# Designing a minibinder for a HIT domain-containing protein

Target, a HIT domain-containing protein from Cryptophyceae: MSESLFSMLMRVRPGNFPEQIVYEDEKVMAFLDKFPQVDGHTLVVPKEQVEKVHEMSGETAAAVGAALSKVAAKVVAATGCADYNVICNNGKISGQEVPHVHFHIIPRREGDYTSSWAKSIEENRATGNPRPEKLPDEGAFTGKLATMRDAIRS

Starting binder: SLFDELKEIVDQMNEEQIDELSDELSEFLNLYLHAQQIKELKGDNEAAEEYYEKAEDQFEVIKEKFEEIKEEENQ

Predicted structure:
């Protein structure tokens, strides 16, 4: 099986990537995207490289479930958002782009756009919502992301 | 894919070379991952392309530095 983007990140741990990690155990890693869609957007990824949720071993599936519960609690505490989505896309038709099963935890706030990602994207483009454009410099994990990382880890 | 091309070059590196290129690899992988997430969560191919282009530029930096490292090791 060809190594996935997530497997390479986990194996190489390049530069400041370890500073993005908010949870890790023997079977699962959770980390912040460097360019989050919303504050507290977290990826939960099993170390076992399989493509879809139903292909996980029972042990991996159990570890992911436990990690999701723990990480979501930390994200809620850090963001103050009581509500959130847990999203896992399985297969290209469903929107999966990295062929390594992964879960997004996405905090939600009163008055944000729809619970549908497709509708949210369409509405954001219509209103001209800006995207994060800042590239990491010298590998530093700074600013709002470092504050959020620390809050989630605590 | 651009990530497949990166894997081919990383497969040529030893651990010391990977460590020397660690920051550059991190920047590439984060840019590429971000482009993938824009497609997955937003379906915004135009925005994703911006980050794929940044990742491509970073891949060129990685290739150039890897050649420099190899030249230094050969004197």
């Amino acid at each position: 099986m060809s190594e996935s983007l997530f497997s390479m990140l986990m194996r190489v741990r390049p530069g400041n990537f370890p500073e993005q990690i908010v949870y890790e155990d023997e079977k699962v890693m959770a980390f912040l995207d460097k360019f989050p869609q919303v504050d507290g957007h977290t990826l939960v990824v099993p170390k076992e490289q399989v493509e879809k949720v139903h292909e996980m071993s029972g042990e991996t599936a159990a570890a992911v479930g436990a990690a999701l519960s723990k990480v979501a609690a930390k994200v809620v505490a850090a963001t103050g958002c009581a509500d959130y989505n847990v999203i896992c896309n399985n297969g290209k038709i469903s929107g999966q782009e990295v062929p390594h099963v992964h879960f997004h935890i996405i905090p939600r706030r009163e008055g944000d756009y729809t619970s549908s990602w497709a509708k949210s994207i369409e509405e954001n483009r219509a209103t001209g919502n800006p995207r994060p454009e800042k590239l990491p410099d010298e590998g530093a994990f700074t600013g709002k992301l470092a504050t959020m990382r620390d809050a989630i880890r605590s | 894919s651009l990530f497949d091309e990166l894997k081919e070059i990383v497969d040529q590196m030893n651990e010391e070379q990977i460590d020397e290129l660690s920051d550059e690899l991190s920047e590439f992988l984060n840019l590429y991952l971000h482009a993938q997430q824009i497609k997955e969560l937003k379906g915004d191919n135009e925005a994703a392309e911006e980050y794929y282009e940044k990742a491509e530029d970073q891949f060129e930096v990685i290739k150039e530095k890897f050649e420099e490292i190899k030249e230094e090791e050969n004197q």

Every structure and binding effect here is a computational prediction, not a measurement.

## Round 1: Lys7 to His, Leu29 to Val, Gln36 to Glu, Glu40 to Met

The reference, the best binder so far, is initially the starting design. Its Lys7 and Leu29 touch target Met8, Gln36 meets target Glu97, and Glu40 hydrogen-bonds to target Asn89, His102 and His104. Could these replacements tighten its hold?

Result: No, the predicted hold is far looser. The binder shifts and both Met8 contacts vanish. Met40 packs against target Ile87 but cannot reproduce glutamate's hydrogen bonds, a likely cost.

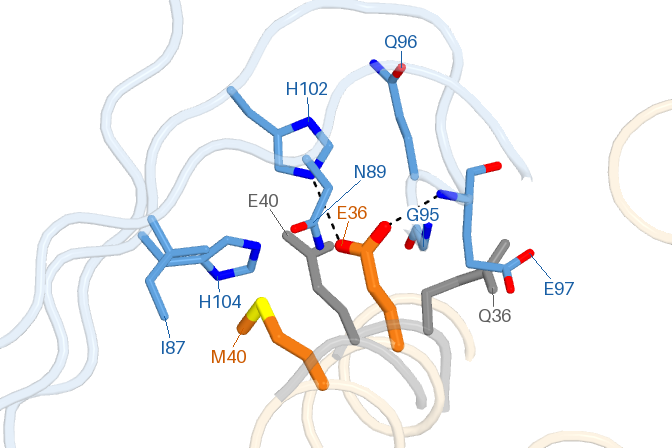
Glu40 to Met and Gln36 to Glu near target Asn89, Glu97 and His104, with old side chains gray, new ones orange and target residues blue. Throughout, dashed lines are the polar contacts of just the one model drawn; the text follows the consensus of the predictions, so the two can differ.

## Round 2: Ser22 to Asn, Leu29 to Val, Gln37 to His, Gly43 to Ile

Binder Ser22 bonds to target Gly15, Leu29 touches target Met8, Gln37 bonds to target Asp33, and Gly43 grazes target Ile121. With these replacements, which way would binding move?

Result: Sharply downward, most likely. Asn22 and His37 keep those bonds and Ile43 reaches target Tyr113, but the binder shifts. The shorter Val29 again misses Met8, which may contribute.

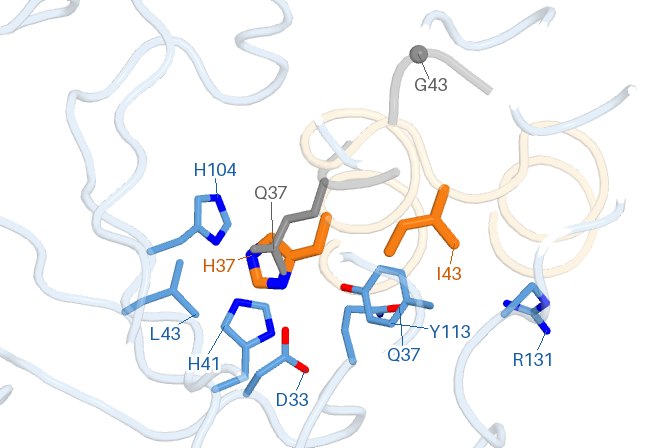
Gln37 to His and Gly43 to Ile near target Asp33 and Tyr113.

## Round 3: Ser22 to Ile, Gln37 to His, Gly43 to Trp

Binder Ser22 and Gln37 bond to target Gly15 and Asp33 respectively, while Gly43 makes little contact. Does this version improve on the reference?

Result: No, predicted binding declines steeply. Both residues' bonds disappear and Trp43 meets target Val38 and Ile106. The added bulk may be what displaces the binder.

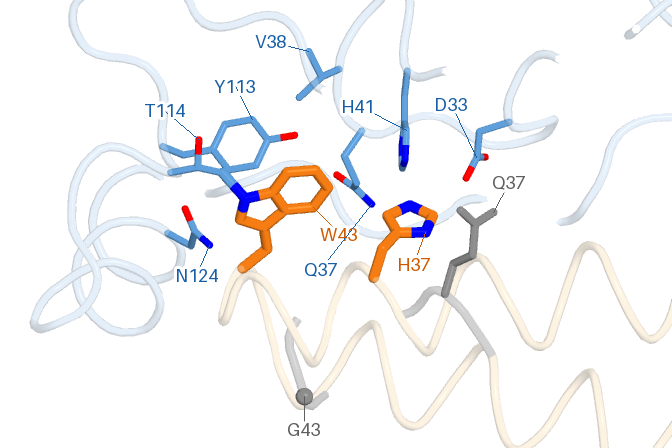
Gln37 to His and Gly43 to Trp near target Val38, His41 and Tyr113.

## Round 4: Asp23 to Glu, Gln37 to Asp, Lys42 to Val

Binder Asp23 grazes target Gly15, Gln37 bonds to target Asp33, and Lys42 bonds to target Gln37. Could these replacements strengthen the grip?

Result: No, the modelled grip stays similar. Asp37 faces Asp33's like charge and Val42 makes little contact. New bonds from binder Glu40 to target Asn89 and Glu97 perhaps compensate.

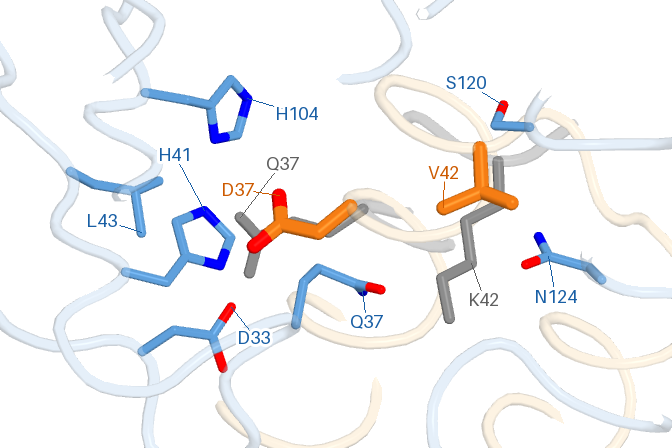
Lys42 to Val and Gln37 to Asp near target Asp33 and Gln37.

## Round 5: Glu27 to Arg, Gln36 to Phe, Glu40 to Asp

Binder Glu27 has no steady partner, Gln36 touches target Glu97 and Val98, and Glu40 bonds to target Asn89, His102 and His104. Where would these replacements take binding?

Result: Far downward, by prediction. Arg27 pairs with target Asp137, but Phe36 loses Val98. Asp40 makes none of glutamate's bonds and sits near the negative Glu97, suggesting that charge without reach is insufficient.

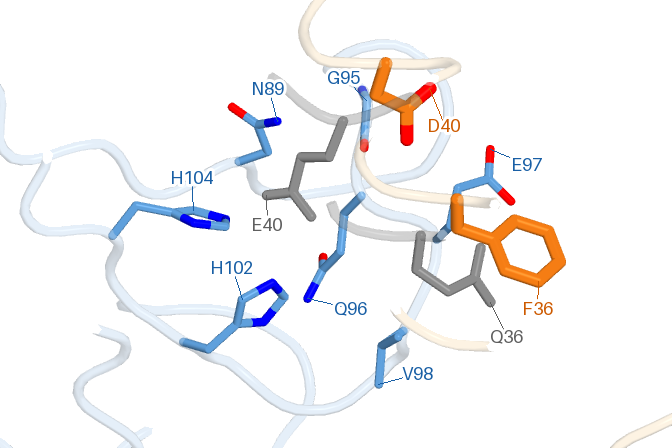
Glu40 to Asp and Gln36 to Phe near target Glu97 and His102.

## Round 6: Phe3 to Tyr, Gln37 to Asp, Glu56 to Lys

Binder Phe3 rests on target Ser4, Leu5 and Met8, Gln37 bonds to target Asp33, and Glu56 has no steady partner. Is binding better in this version?

Result: No, computed binding declines. Tyr3 moves toward target Val98 and Pro99, and Asp37 again faces Asp33. The accompanying shift costs binder Ser22 a backbone bond, possibly explaining the decline.

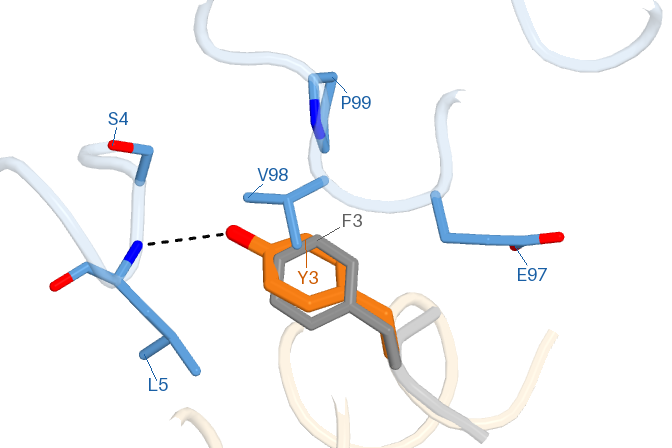
Phe3 to Tyr near target Leu5, Val98 and Pro99.

## Round 7: Ile18 to Phe, Ser22 to Tyr, Asn30 to Ser, Gln36 to His

Binder Ile18 grazes target Val12, while Ser22, Asn30 and Gln36 meet target Gly15, Gln20 and Glu97 respectively. Could these replacements secure a tighter hold?

Result: No, a much looser hold is predicted. Phe18 and Tyr22 both pack against target Leu9 and Pro14, but the binder docks differently, perhaps because the rings do not fit the original arrangement.

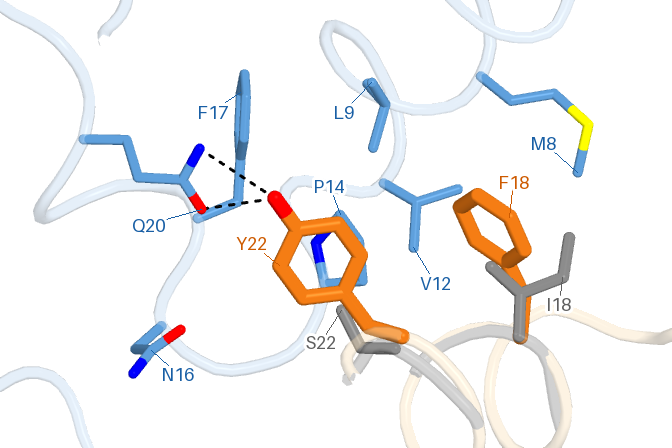
Ser22 to Tyr and Ile18 to Phe near target Leu9, Pro14 and Gln20.

## Round 8: Phe3 to Tyr, His34 to Lys, Lys42 to Val

Binder Phe3 lies against target Ser4, Leu5 and Met8, His34 bonds to target Phe35's backbone, and Lys42 bonds to target Gln37. Which direction would binding take?

Result: Upward, most likely, and this becomes the reference. Tyr3 keeps its packing and bonds to the backbone of target Glu3 and Ser4. Lys34 keeps the Phe35 bond and adds a salt bridge to target Asp33. Since Tyr3 and Val42 appeared earlier without gains, Lys34 plausibly contributes, though it is never tested alone.

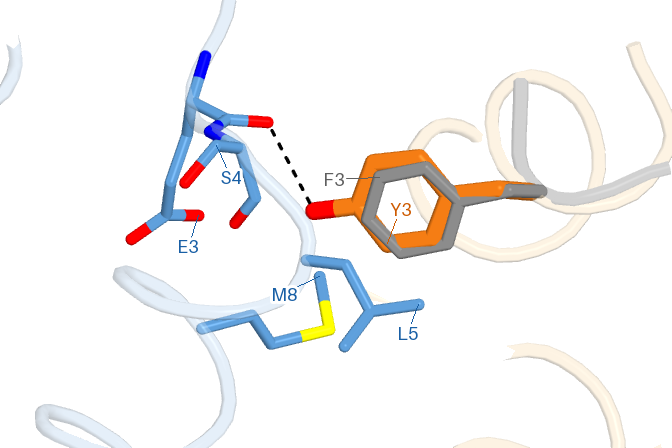
Phe3 to Tyr near target Glu3, Ser4, Leu5 and Met8.

## Round 9: Asp23 to Tyr, Gln36 to Trp, Tyr51 to Asp

Binder Asp23 skims target Gly15, Gln36 touches target Glu97 and Val98, and Tyr51 packs against target Phe35 and Pro132. Does this version bind better?

Result: No, modelled binding falls sharply. Trp36 reaches target Phe6 and His102, and Asp51 pairs with target Arg131. Losing the ring's packing and binder Lys34's bonds probably outweighs these additions.

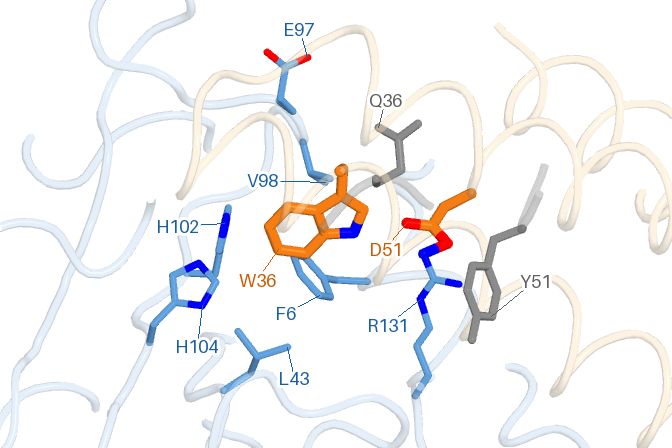
Gln36 to Trp and Tyr51 to Asp near target Phe6, His102 and Arg131.

## Round 10: Tyr3 to Lys, Leu31 to Ala, Glu40 to Arg

Binder Tyr3 covers target Leu5 and Met8, Leu31 touches target Phe35, and Glu40 bonds to target His102. Could these replacements firm up the hold?

Result: No, the predicted hold is far weaker, with no reliable placement. Removing two greasy contacts while reversing a charge may be too disruptive.

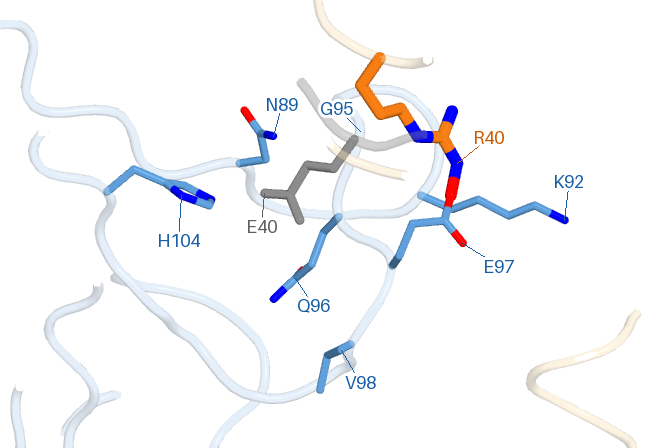
Glu40 to Arg near target Asn89, Lys92 and Glu97.

## Round 11: Glu27 to Gln, Gln37 to His, Ile38 to Tyr

Binder Glu27 pairs with target Lys34, Gln37 bonds to target Asp33, and Ile38 touches target Pro132. How would binding respond?

Result: It most likely drops steeply. Gln27 reduces a salt bridge to a hydrogen bond, while His37 and Tyr38 turn to target Gln37. The rings may force the accompanying shift, which breaks binder Tyr3's bonds.

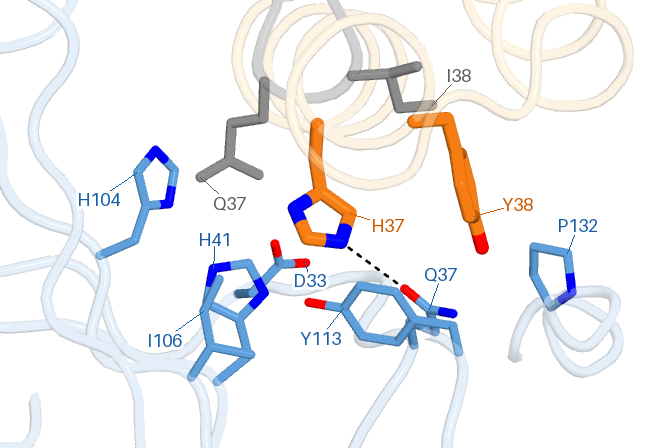
Gln37 to His and Ile38 to Tyr near target Gln37, His41 and Pro132.

## Round 12: Asn30 to His, Leu33 to Val, Glu40 to Thr

Binder Asn30 bonds to target Gln20, Leu33 contacts target Leu5, Phe6 and Phe31, and Glu40 bonds to target His102. Is this version an improvement?

Result: No, computed binding is much poorer. The binder shifts. His30 keeps its bond, but Val33 retains only Phe6 and Thr40 scarcely reaches the target, so shortening probably hurts.

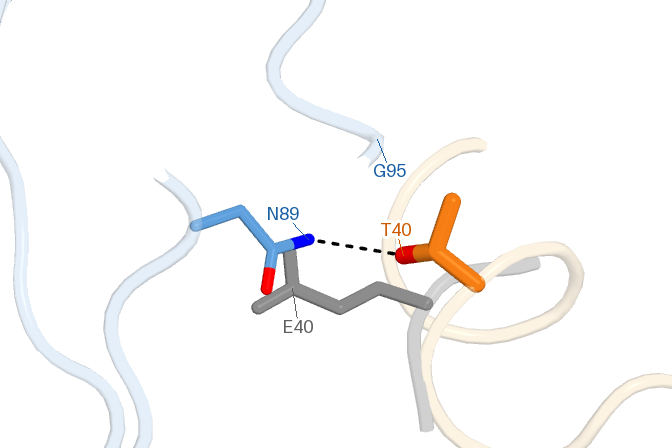
Glu40 to Thr near target Asn89 and Gly95.

## Round 13: Glu40 to His, Leu41 to Asn, Ala47 to Gly

Binder Glu40 bonds to target His102, Leu41 packs against target Ile87, His104, Ile106 and Trp117, and Ala47 grazes target Arg131. Could these replacements tighten the grip?

Result: No, the predicted grip stays similar. His40 loses its bond, but Asn41 bonds to target Gly95, Glu97 and His104, perhaps taking over the polar role.

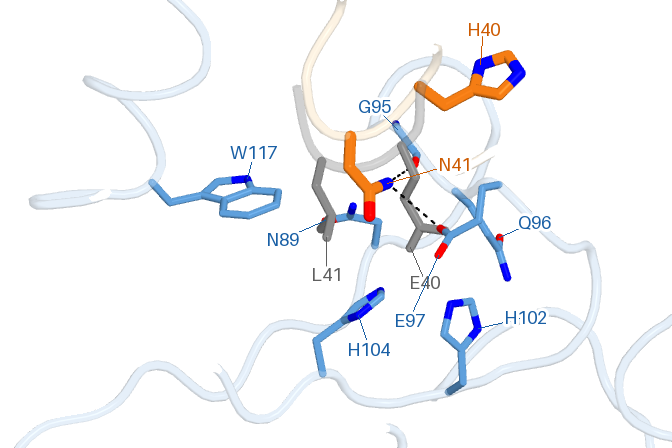
Leu41 to Asn and Glu40 to His near target Gly95, Glu97 and His104.

## Round 14: Tyr32 to Leu, Ile38 to Leu, Ala47 to Leu, Tyr51 to Phe

Binder Tyr32 touches target Leu5, Ile38 and Tyr51 touch target Pro132, and Ala47 skims target Arg131. Which way would binding go?

Result: Upward, by prediction, making this the reference. Leu32 keeps Leu5, Leu38 makes little contact, and Phe51 preserves the ring's packing. Leu47 newly reaches target Arg125 and may help, though credit cannot be separated.

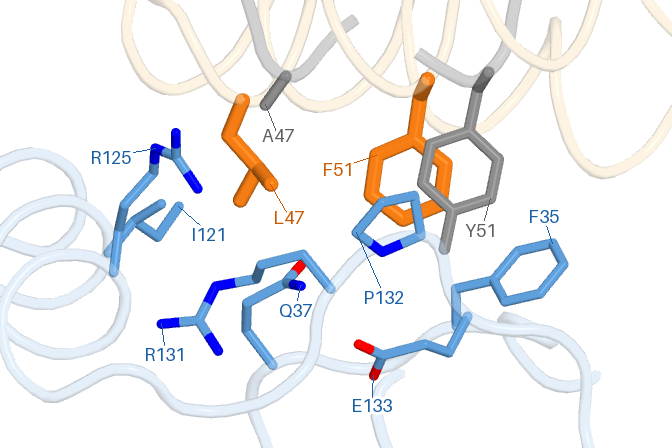
Tyr51 to Phe and Ala47 to Leu near target Phe35, Arg125 and Pro132.

## Round 15: Tyr3 to Gly, Asn30 to Lys, Phe51 to Gln, Lys54 to Arg

Binder Tyr3 lies along target Glu3 to Leu5, Asn30 bonds to target Gln20, and Phe51 and Lys54 touch target Pro132. Does binding improve?

Result: No, predicted binding declines greatly, and no dependable arrangement emerges. Losing two aromatic anchors is a plausible cause.

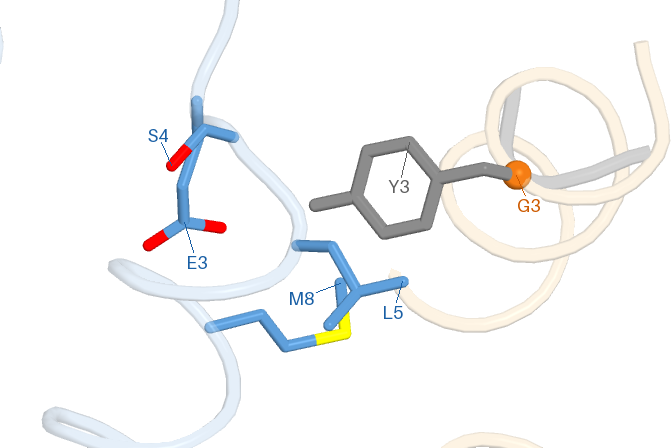
Tyr3 to Gly near target Glu3, Ser4, Leu5 and Met8.

## Round 16: Tyr3 to Asp, Ser22 to Asp, Leu38 to Tyr, Leu41 to Met

Binder Tyr3 bonds to target Glu3, Ser22 bonds to target Gly15, Leu38 grazes target Ile121, and Leu41 packs against target Trp117. Could these replacements give a tighter hold?

Result: No, the modelled hold is far looser and the placement uncertain. Asp3 would put a negative charge beside Glu3, which may contribute.

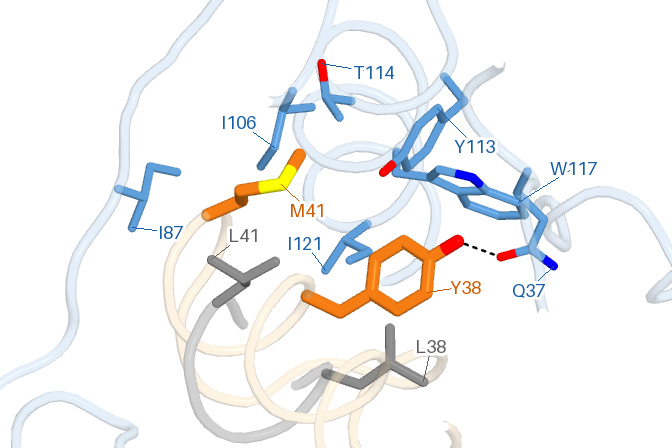
Leu41 to Met and Leu38 to Tyr near target Ile106, Trp117 and Ile121.

## What this target wants from a binder

The best design carries the replacements from rounds 8 and 14 and is predicted to bind better than the start: SLYDELKEIVDQMNEEQIDELSDELSEFLNLLLKAQQLKELVGDNELAEEFYEKAEDQFEVIKEKFEEIKEEENQ

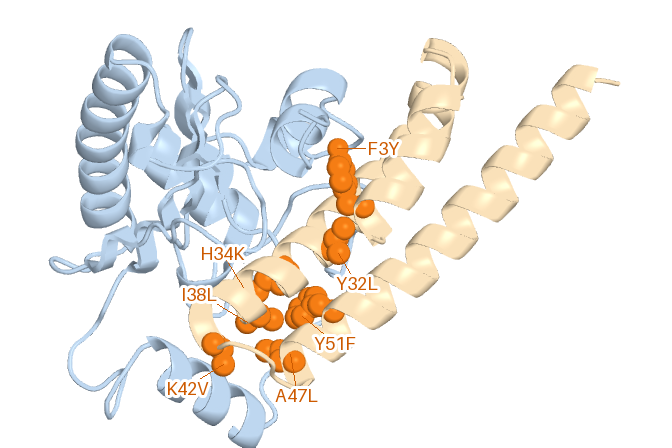
The final complex, target pale blue and binder pale orange, with side chains changed from the start as orange spheres.

Because replacements come in groups, individual preferences are inferences. The predictions favor aromatic rings at binder position 3, against target Leu5 and Met8, and position 51, against target Phe35 and Pro132. Leucines at binder 29 and 33 cover the greasy patch around target Leu5, and Leu47 meets target Arg125.

Among polar binder residues, they favor small Ser22 beside target Gly15, Asn30 for target Gln20, Lys34 for target Asp33, and Gln36 against target Glu97. Binder Glu40 reaches target His102 and His104 while Leu41 packs nearby, although His40 with Asn41 fares comparably.

The predictions argue against losing either ring, shortening binder positions 29, 33 or 40 to valine, aspartate or threonine, and adding bulk at 22, 36, 37, 38 or 43, where new contacts repeatedly come at the expense of established ones.